Q: The target is a SUKH superfamily protein.

Target sequence: MDVTRGGRSWRIGTADDVGWIVGQTTSGISITTAIPPVYDAYATFFPPDGVGYQAHERAVVDVLVRHTPDQPWWLGYLDTGAHDIVFPLAPKVALYWDWPYVLVEAGPEQALGWRTGHMRGDGPLPDLFFPADRSWLVSALWDDTWTDIGGSAALIAALRHNPLVNARPVGPDEDALPPGLTRE

Starting minibinder: MRVFIQIKITQYDAETGEQLRLYPDSFFAKVDSDEHLKEVVLKRYAELEDEYADEDVTVSFEVLVTNLN

The predicted pose of the binder on its target:
């Protein structure tokens, strides 16, 4: 199915496009709740103190682009009914605990630009996104300012060492919870 | 035992039954038994119903409990 935005046609994804995620994650609080255990390295990230969401998210995308051959990216938007997603009438795919996402094949420019101007507190990036070759996956499972990623060791190191991102590497068995949500 | 409790709240239009919104809620708890766990969940349901339902909106809940130890 294709949809129109900005005079261009965009492909809406189906369950087949996320079959590699469905049933491959675990319940709980570890990084593998959001990210299948198929990557070399994992991290969580949150805007560093004094870094605004625009600068943070642009830096995240810039690092991802530098580590990704030119290709389409799948962008996933969690549809809560708040009318804060692109293509809200498109068919949904179910991910994780049957949460409904619109999945659209586009690119890094759309990831940064499409949700700009919507009244969101967290910034414009999709709730979930990955490139066509699935070399990394970014997902904000709990819909807050805390985001999980799996990818190559080089990508995770680059995110760790970018001061506008400052990602925290995590092992597959470590807690991946946001800083304000504690186990106790 | 220590648990992580996740609740999915679904709001509906009370007149039409149309689904309106989805909300997440989550928290940690220490519980001594399955009965204690049920009491904790039901208490949270009551709080969430008070927060998210009114004469125009009904709610339903789904819960997922993860045992941490």
């Amino acid at each position: 199915m294709d949809v129109t935005r900005g005079g261009r046609s965009w492909r809406i994804g189906t369950a087949d496009d996320v079959g590699w995620i469905v049933g491959q994650t675990t319940s709980g609080i570890s990084i593998t709740t959001a990210i299948p255990p198929v990557y070399d390295a994992y991290a969580t990230f949150f805007p560093p103190d004094g870094v605004g969401y625009q600068a943070h998210e642009r830096a995240v995308v810039d690092v991802l682009v530098r580590h990704t051959p030119d290709q389409p990216w799948w962008l996933g938007y969690l549809d809560t009914g708040a009318h804060d997603i692109v293509f809200p009438l498109a068919p949904k795919v179910a991910l994780y605990w049957d949460w409904p996402y619109v999945l659209v094949e586009a690119g890094p420019e759309q990831a940064l630009g499409w949700r700009t101007g919507h009244m969101r507190g967290d910034g414009p990036l999709p709730d979930l996104f990955f490139p066509a070759d699935r070399s990394w996956l970014v997902s904000a499972l709990w819909d807050d300012t805390w985001t999980d990623i799996g990818g190559s060791a080089a990508l995770i190191a680059a995110l760790r060492h970018n001061p506008l991102v400052n990602a925290r590497p995590v092992g597959p068995d470590e807690d991946a919870l946001p800083p304000g949500l504690t186990r106790e | 035992m220590r648990v992580f409790i996740q609740i999915k709240i679904t709001q509906y239009d009370a007149e039409t039954g149309e689904q309106l919104r989805l909300y997440p809620d989550s928290f940690f708890a220490k519980v001594d038994s399955d009965e204690h766990l049920k009491e904790v969940v039901l208490k949270r349901y009551a709080e969430l119903e008070d927060e998210y339902a009114d004469e125009d909106v009904t709610v339903s809940f789904e819960v997922l409990v993860t045992n941490l130890n």

A: All structures and effects here are computed, not measured, with each effect coming from a comparison of predicted interfaces.

Q: What does K8Y/Y23H/L68K do? The binder's Lys8 hydrogen-bonds to the backbone of target Trp97 and lies against Trp97 and Trp99. Binder Tyr23 grazes Trp99, and Leu68 touches target Ile29.

A: It is predicted to be strongly deleterious, so the starting design remains the template, the best design so far. No reliable complex emerges. Losing Lys8's hydrogen bond or putting a charge beside hydrophobic Ile29 could be responsible.

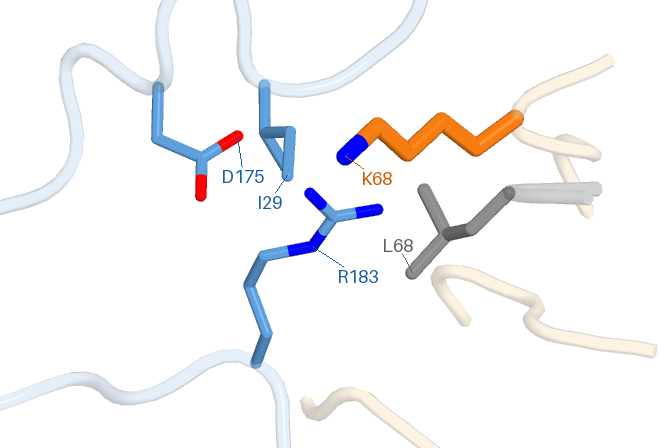
L68K near target Ile29, Asp175 and Arg183, overlaid on the template's pose, with the old side chain gray, the new orange and target residues blue. Throughout, dashed lines are the polar contacts of just the one model drawn; the discussion ignores those that don't recur across predictions.

Q: And I7K/Y23R/L64G? Binder Ile7 skims target Trp97, Tyr23 skims Trp99, and Leu64 rests on Trp97.

A: The prediction is again strongly deleterious, with the binder's placement uncertain. Glycine removes a hydrophobic contact and may weaken its strand, though either new charge could also hurt.

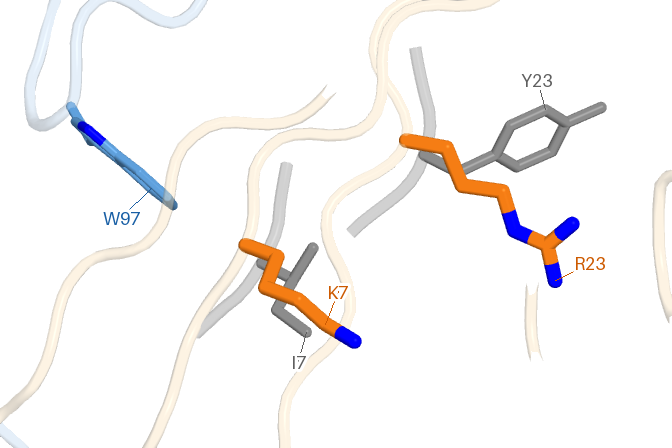
Y23R and I7K near target Trp97, overlaid on the template's pose.

Q: Next is R21T/F28Y. Binder Arg21 meets target Gly81 and Ala82, while Phe28 sits among target Ile29, Leu177, Leu181 and Thr182.

A: This pair is predicted to be highly deleterious and yields no dependable arrangement. Threonine may fall short of Arg21's partners, and tyrosine's hydroxyl may suit that largely nonpolar patch poorly.

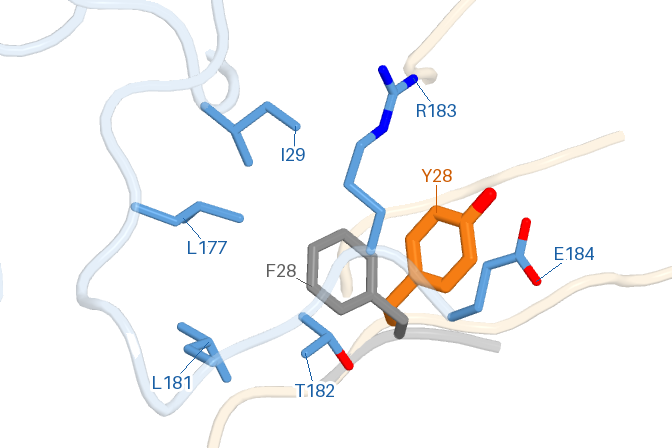
F28Y near target Ile29, Leu177, Leu181 and Thr182, overlaid on the template's pose.

Q: What about P24D/L64M, where binder Pro24 lies against target Trp99 and Leu64 against Trp97?

A: A large deleterious effect is predicted, and the docking is unresolved. Aspartate is probably a poor replacement for proline against an aromatic ring, but methionine may contribute too.

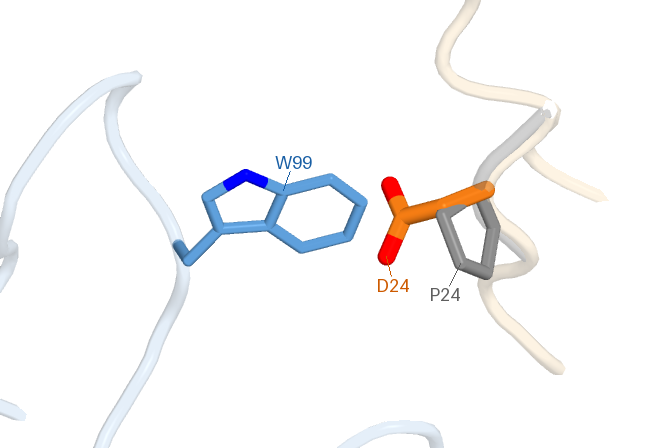
P24D beside target Trp99, overlaid on the template's pose.

Q: How does F4H/L20Y/V63F fare? Binder Phe4 touches target Ile29 and Leu181. Leu20 brushes target Thr80 and Gly81, and Val63 brushes Trp97.

A: It is predicted to be deleterious. His4 keeps Ile29 but loses Leu181, while Tyr20 and Phe63 stay peripheral. Binder Phe28 also loses Thr182, although Arg21 gains a hydrogen bond to Gly81's backbone. Reduced hydrophobic contact plausibly outweighs that gain.

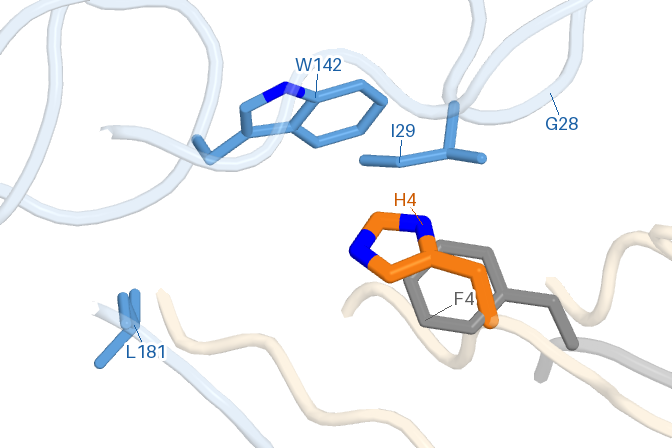
F4H with target Gly28, Ile29, Trp142 and Leu181.

Q: Consider R21K/L22S/F28I. Binder Arg21 touches Gly81 and Ala82, and Phe28 the patch around Leu177. Leu22 forms a backbone-to-backbone hydrogen bond with target Thr80 and contacts Thr80, Trp99 and Pro100.

A: Together they are predicted to be severely deleterious, leaving no credible binding mode. Serine gives up leucine's nonpolar bulk, one possible cause among the three.

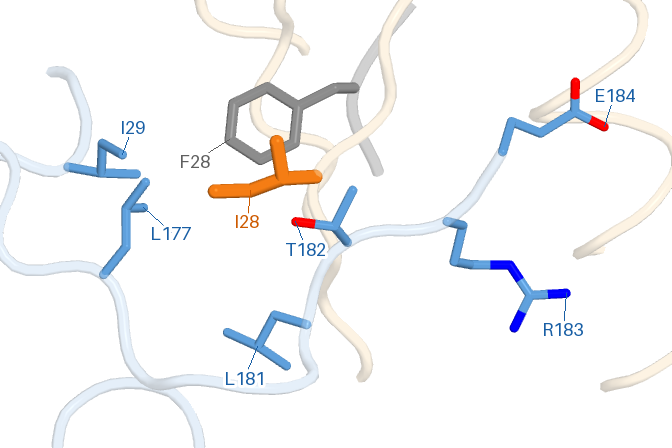
F28I among target Ile29, Leu177, Leu181 and Thr182.

Q: And L22I/F28L/E62A? Binder Leu22 bridges Thr80, Trp99 and Pro100, Phe28 covers the Leu177 patch, and Glu62 leans on Trp97.

A: The predicted effect is strongly deleterious. Ile22 keeps Trp99 and Pro100 but loses Thr80, hydrogen bond included, and Arg21 loses Ala82. Ala62 still touches Trp97. Leu28 retains Leu177 and Thr182 and gains backbone bonds with target Leu181 and Arg183, while binder Glu47 forms a salt bridge with Arg183. The lost Thr80 anchor may outweigh these gains.

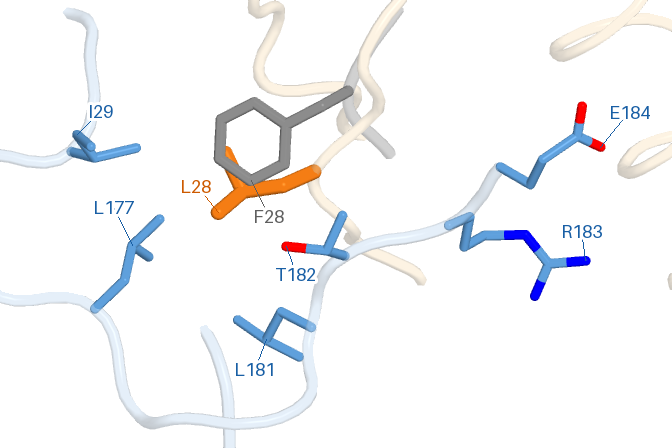
F28L with target Leu177, Leu181, Thr182 and Arg183.

Q: What happens with S26Q/F28V? Binder Ser26 hardly reaches Leu181, and Phe28 contacts Ile29, Leu177, Leu181 and Thr182.

A: This is predicted to be beneficial and becomes the template. Gln26 lies against target Trp142 and hydrogen-bonds to its backbone. Val28 keeps Ile29 and pairs its backbone with Leu181 and Arg183. Binder Phe4 gains Leu177, and Arg21 bonds to Gly81's backbone. Glutamine's reach and strand-friendly valine probably help, though their shares are unknown. Leu28 makes the same backbone bonds, so those alone guarantee nothing.

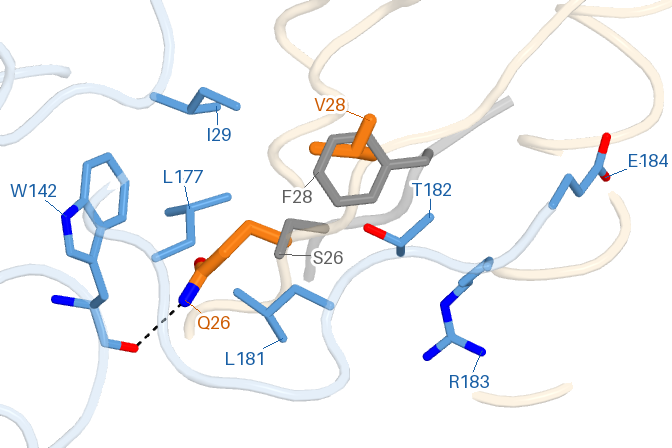
F28V and S26Q with target Ile29, Trp142, Leu181 and Arg183.

Q: Then K8R/Q26H/V63A? Binder Lys8 touches Trp97 and Trp99, and Gln26 touches Trp142, with hydrogen bonds to the Trp97 and Trp142 backbones. Val63 only grazes Trp97.

A: The trio is predicted to be beneficial and is carried forward as the template. Arg8 and His26 preserve those interactions, His26 adds Leu181, and Ala63 remains marginal. Flat guanidinium and imidazole groups may suit tryptophan neighbors, but no substitution is isolated.

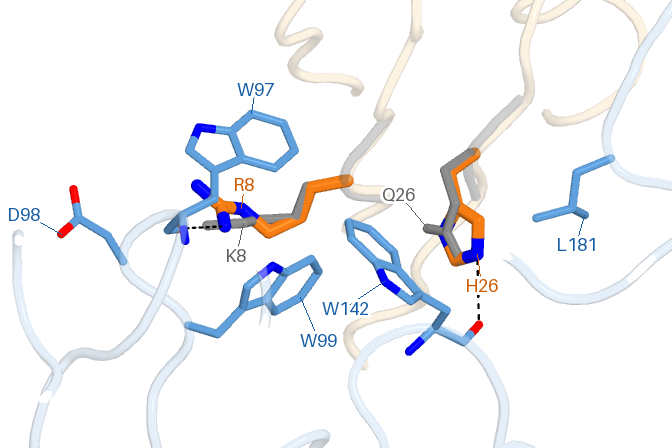
K8R and Q26H with target Trp97, Trp99, Trp142 and Leu181.

Q: What of R8K/L22S? Binder Arg8 bonds to Trp97 and touches it and Trp99. Leu22 bonds to Thr80 and covers Trp99 and Pro100.

A: They are predicted to be strongly deleterious. Lys8 touches both tryptophans but lacks the hydrogen bond. Ser22 keeps the Thr80 bond yet loses Trp99 and Pro100. Since earlier templates tolerate lysine, the missing leucine side chain is the likelier cause.

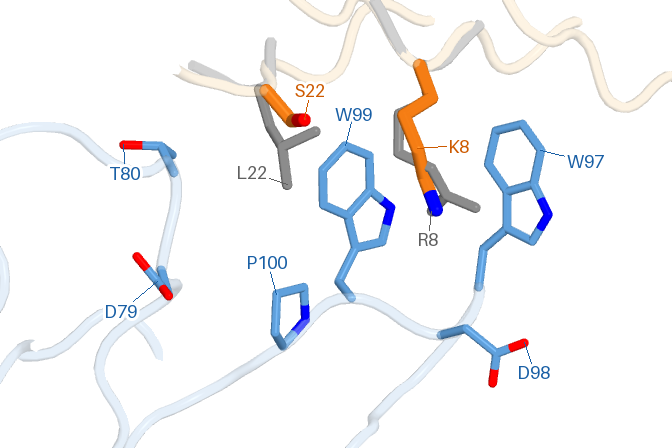
R8K and L22S with target Thr80, Trp97, Trp99 and Pro100.

Q: How about Q6P/E62R? Binder Gln6 contacts Trp97 and Trp142, and Glu62 contacts Trp97.

A: A strongly deleterious result is predicted, without a trustworthy complex. Proline lacks a backbone NH and may disrupt the first strand, though the charge reversal could matter too.

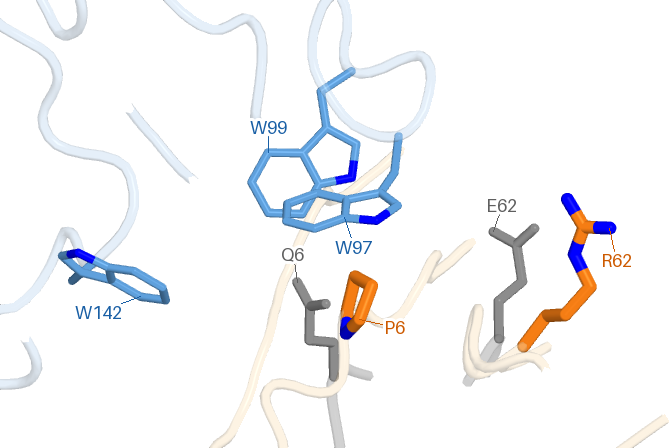
Q6P and E62R near target Trp97, Trp99 and Trp142.

Q: And L22N/F27I/L64M? Binder Leu22 engages Thr80, Trp99 and Pro100, Phe27 lies against Arg183, and Leu64 against Trp97.

A: This set is predicted to be highly deleterious, and the binder finds no definite position. Polar asparagine may cover Trp99 poorly, and isoleucine offers Arg183 no ring.

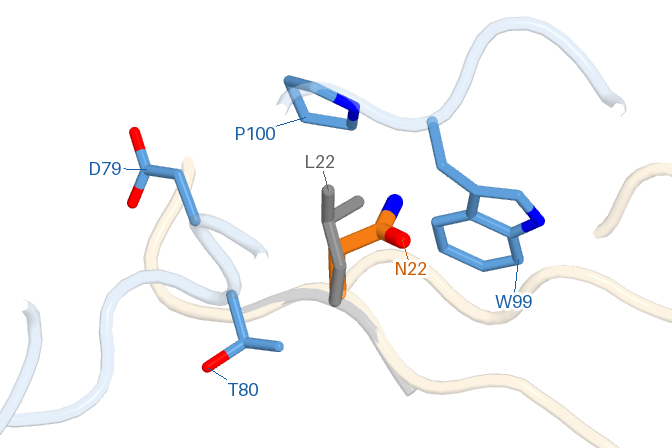
L22N near target Thr80, Trp99 and Pro100, overlaid on the template's pose.

Q: What does Q6N/F27E/A63V do? Binder Gln6 spans Trp97 and Trp142, Phe27 meets Arg183, and Ala63 skims Trp97.

A: It is predicted to be severely deleterious, with no convincing docking, even though glutamate could in principle pair with Arg183. Val63 appears in earlier templates, so the shorter asparagine or the lost ring is more suspect.

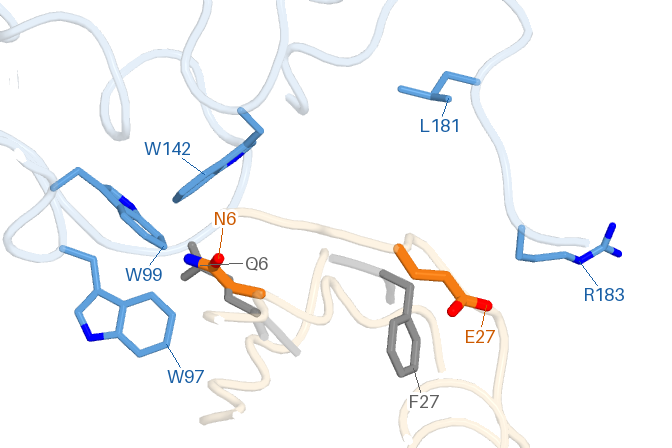
Q6N and F27E near target Trp97, Trp142 and Arg183.

Q: And L22Q/L64P, with binder Leu22 on Thr80, Trp99 and Pro100, and Leu64 on Trp97?

A: The prediction is strongly deleterious, and the arrangement uncertain. Glutamine adds polarity at a hydrophobic contact, and proline probably distorts the third strand.

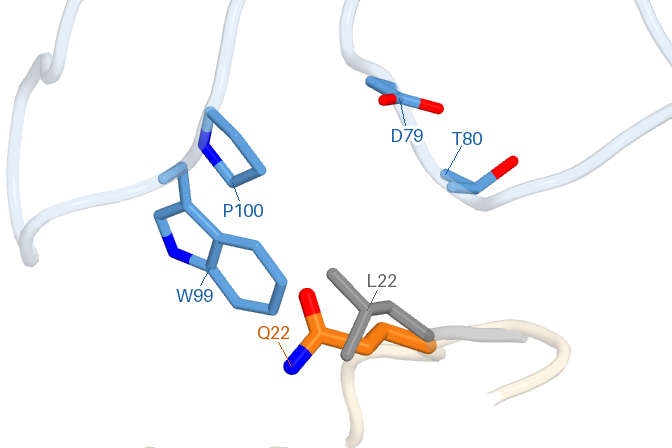
L22Q near target Thr80, Trp99 and Pro100, overlaid on the template's pose.

Q: What about P24W/V28W/L68T? Binder Pro24 touches Trp99, Val28 pairs with the Leu181 and Arg183 backbones, and Leu68 contacts target Gly28 and Ile29.

A: This round is predicted to be highly deleterious, giving no reliable complex. The bulky tryptophans may crowd the interface, while threonine offers Ile29 less nonpolar surface.

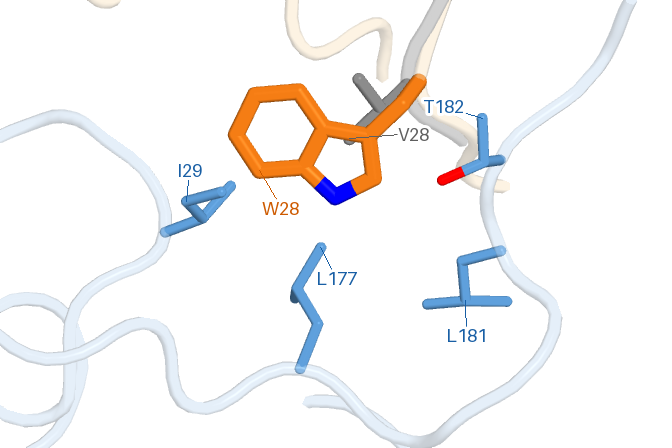
V28W near target Ile29, Leu177, Leu181 and Thr182, overlaid on the template's pose.

Q: Which design is best overall?

A: The template from round nine, carrying K8R/S26H/F28V/V63A. Its interface is confidently modelled and predicted to be far better than the starting one.

Final sequence: MRVFIQIRITQYDAETGEQLRLYPDHFVAKVDSDEHLKEVVLKRYAELEDEYADEDVTVSFEALVTNLN

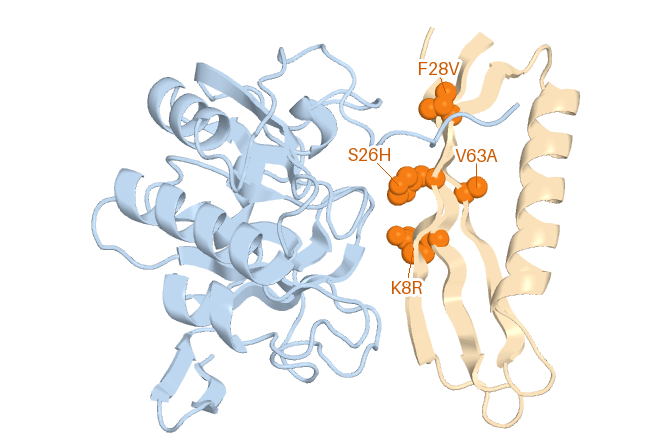
The final complex, with the target pale blue, the binder pale orange and side chains that differ from the start as orange spheres.

Q: What does this target want from a binder?

A: The predictions favor a strand anchored by backbone hydrogen bonds, from binder position 22 to target Thr80 and from 28 to Leu181 and Arg183. They favor leucine at 22, covering Trp99 and Pro100, and compact valine at 28. Binder Arg8, Arg21 and His26 reach the backbones of target Trp97, Gly81 and Trp142.

The target's nonpolar surfaces are covered by binder Phe4 and Leu68 at Ile29, Pro24 at Trp99, and Gln6, Glu62 and Leu64 at Trp97. Binder Phe27 and Glu47 flank Arg183.

The predictions argue against replacing Leu22, putting proline or glycine into the first or third strand, and introducing polar groups at hydrophobic contacts. Every round combines substitutions, so these individual preferences remain inferences.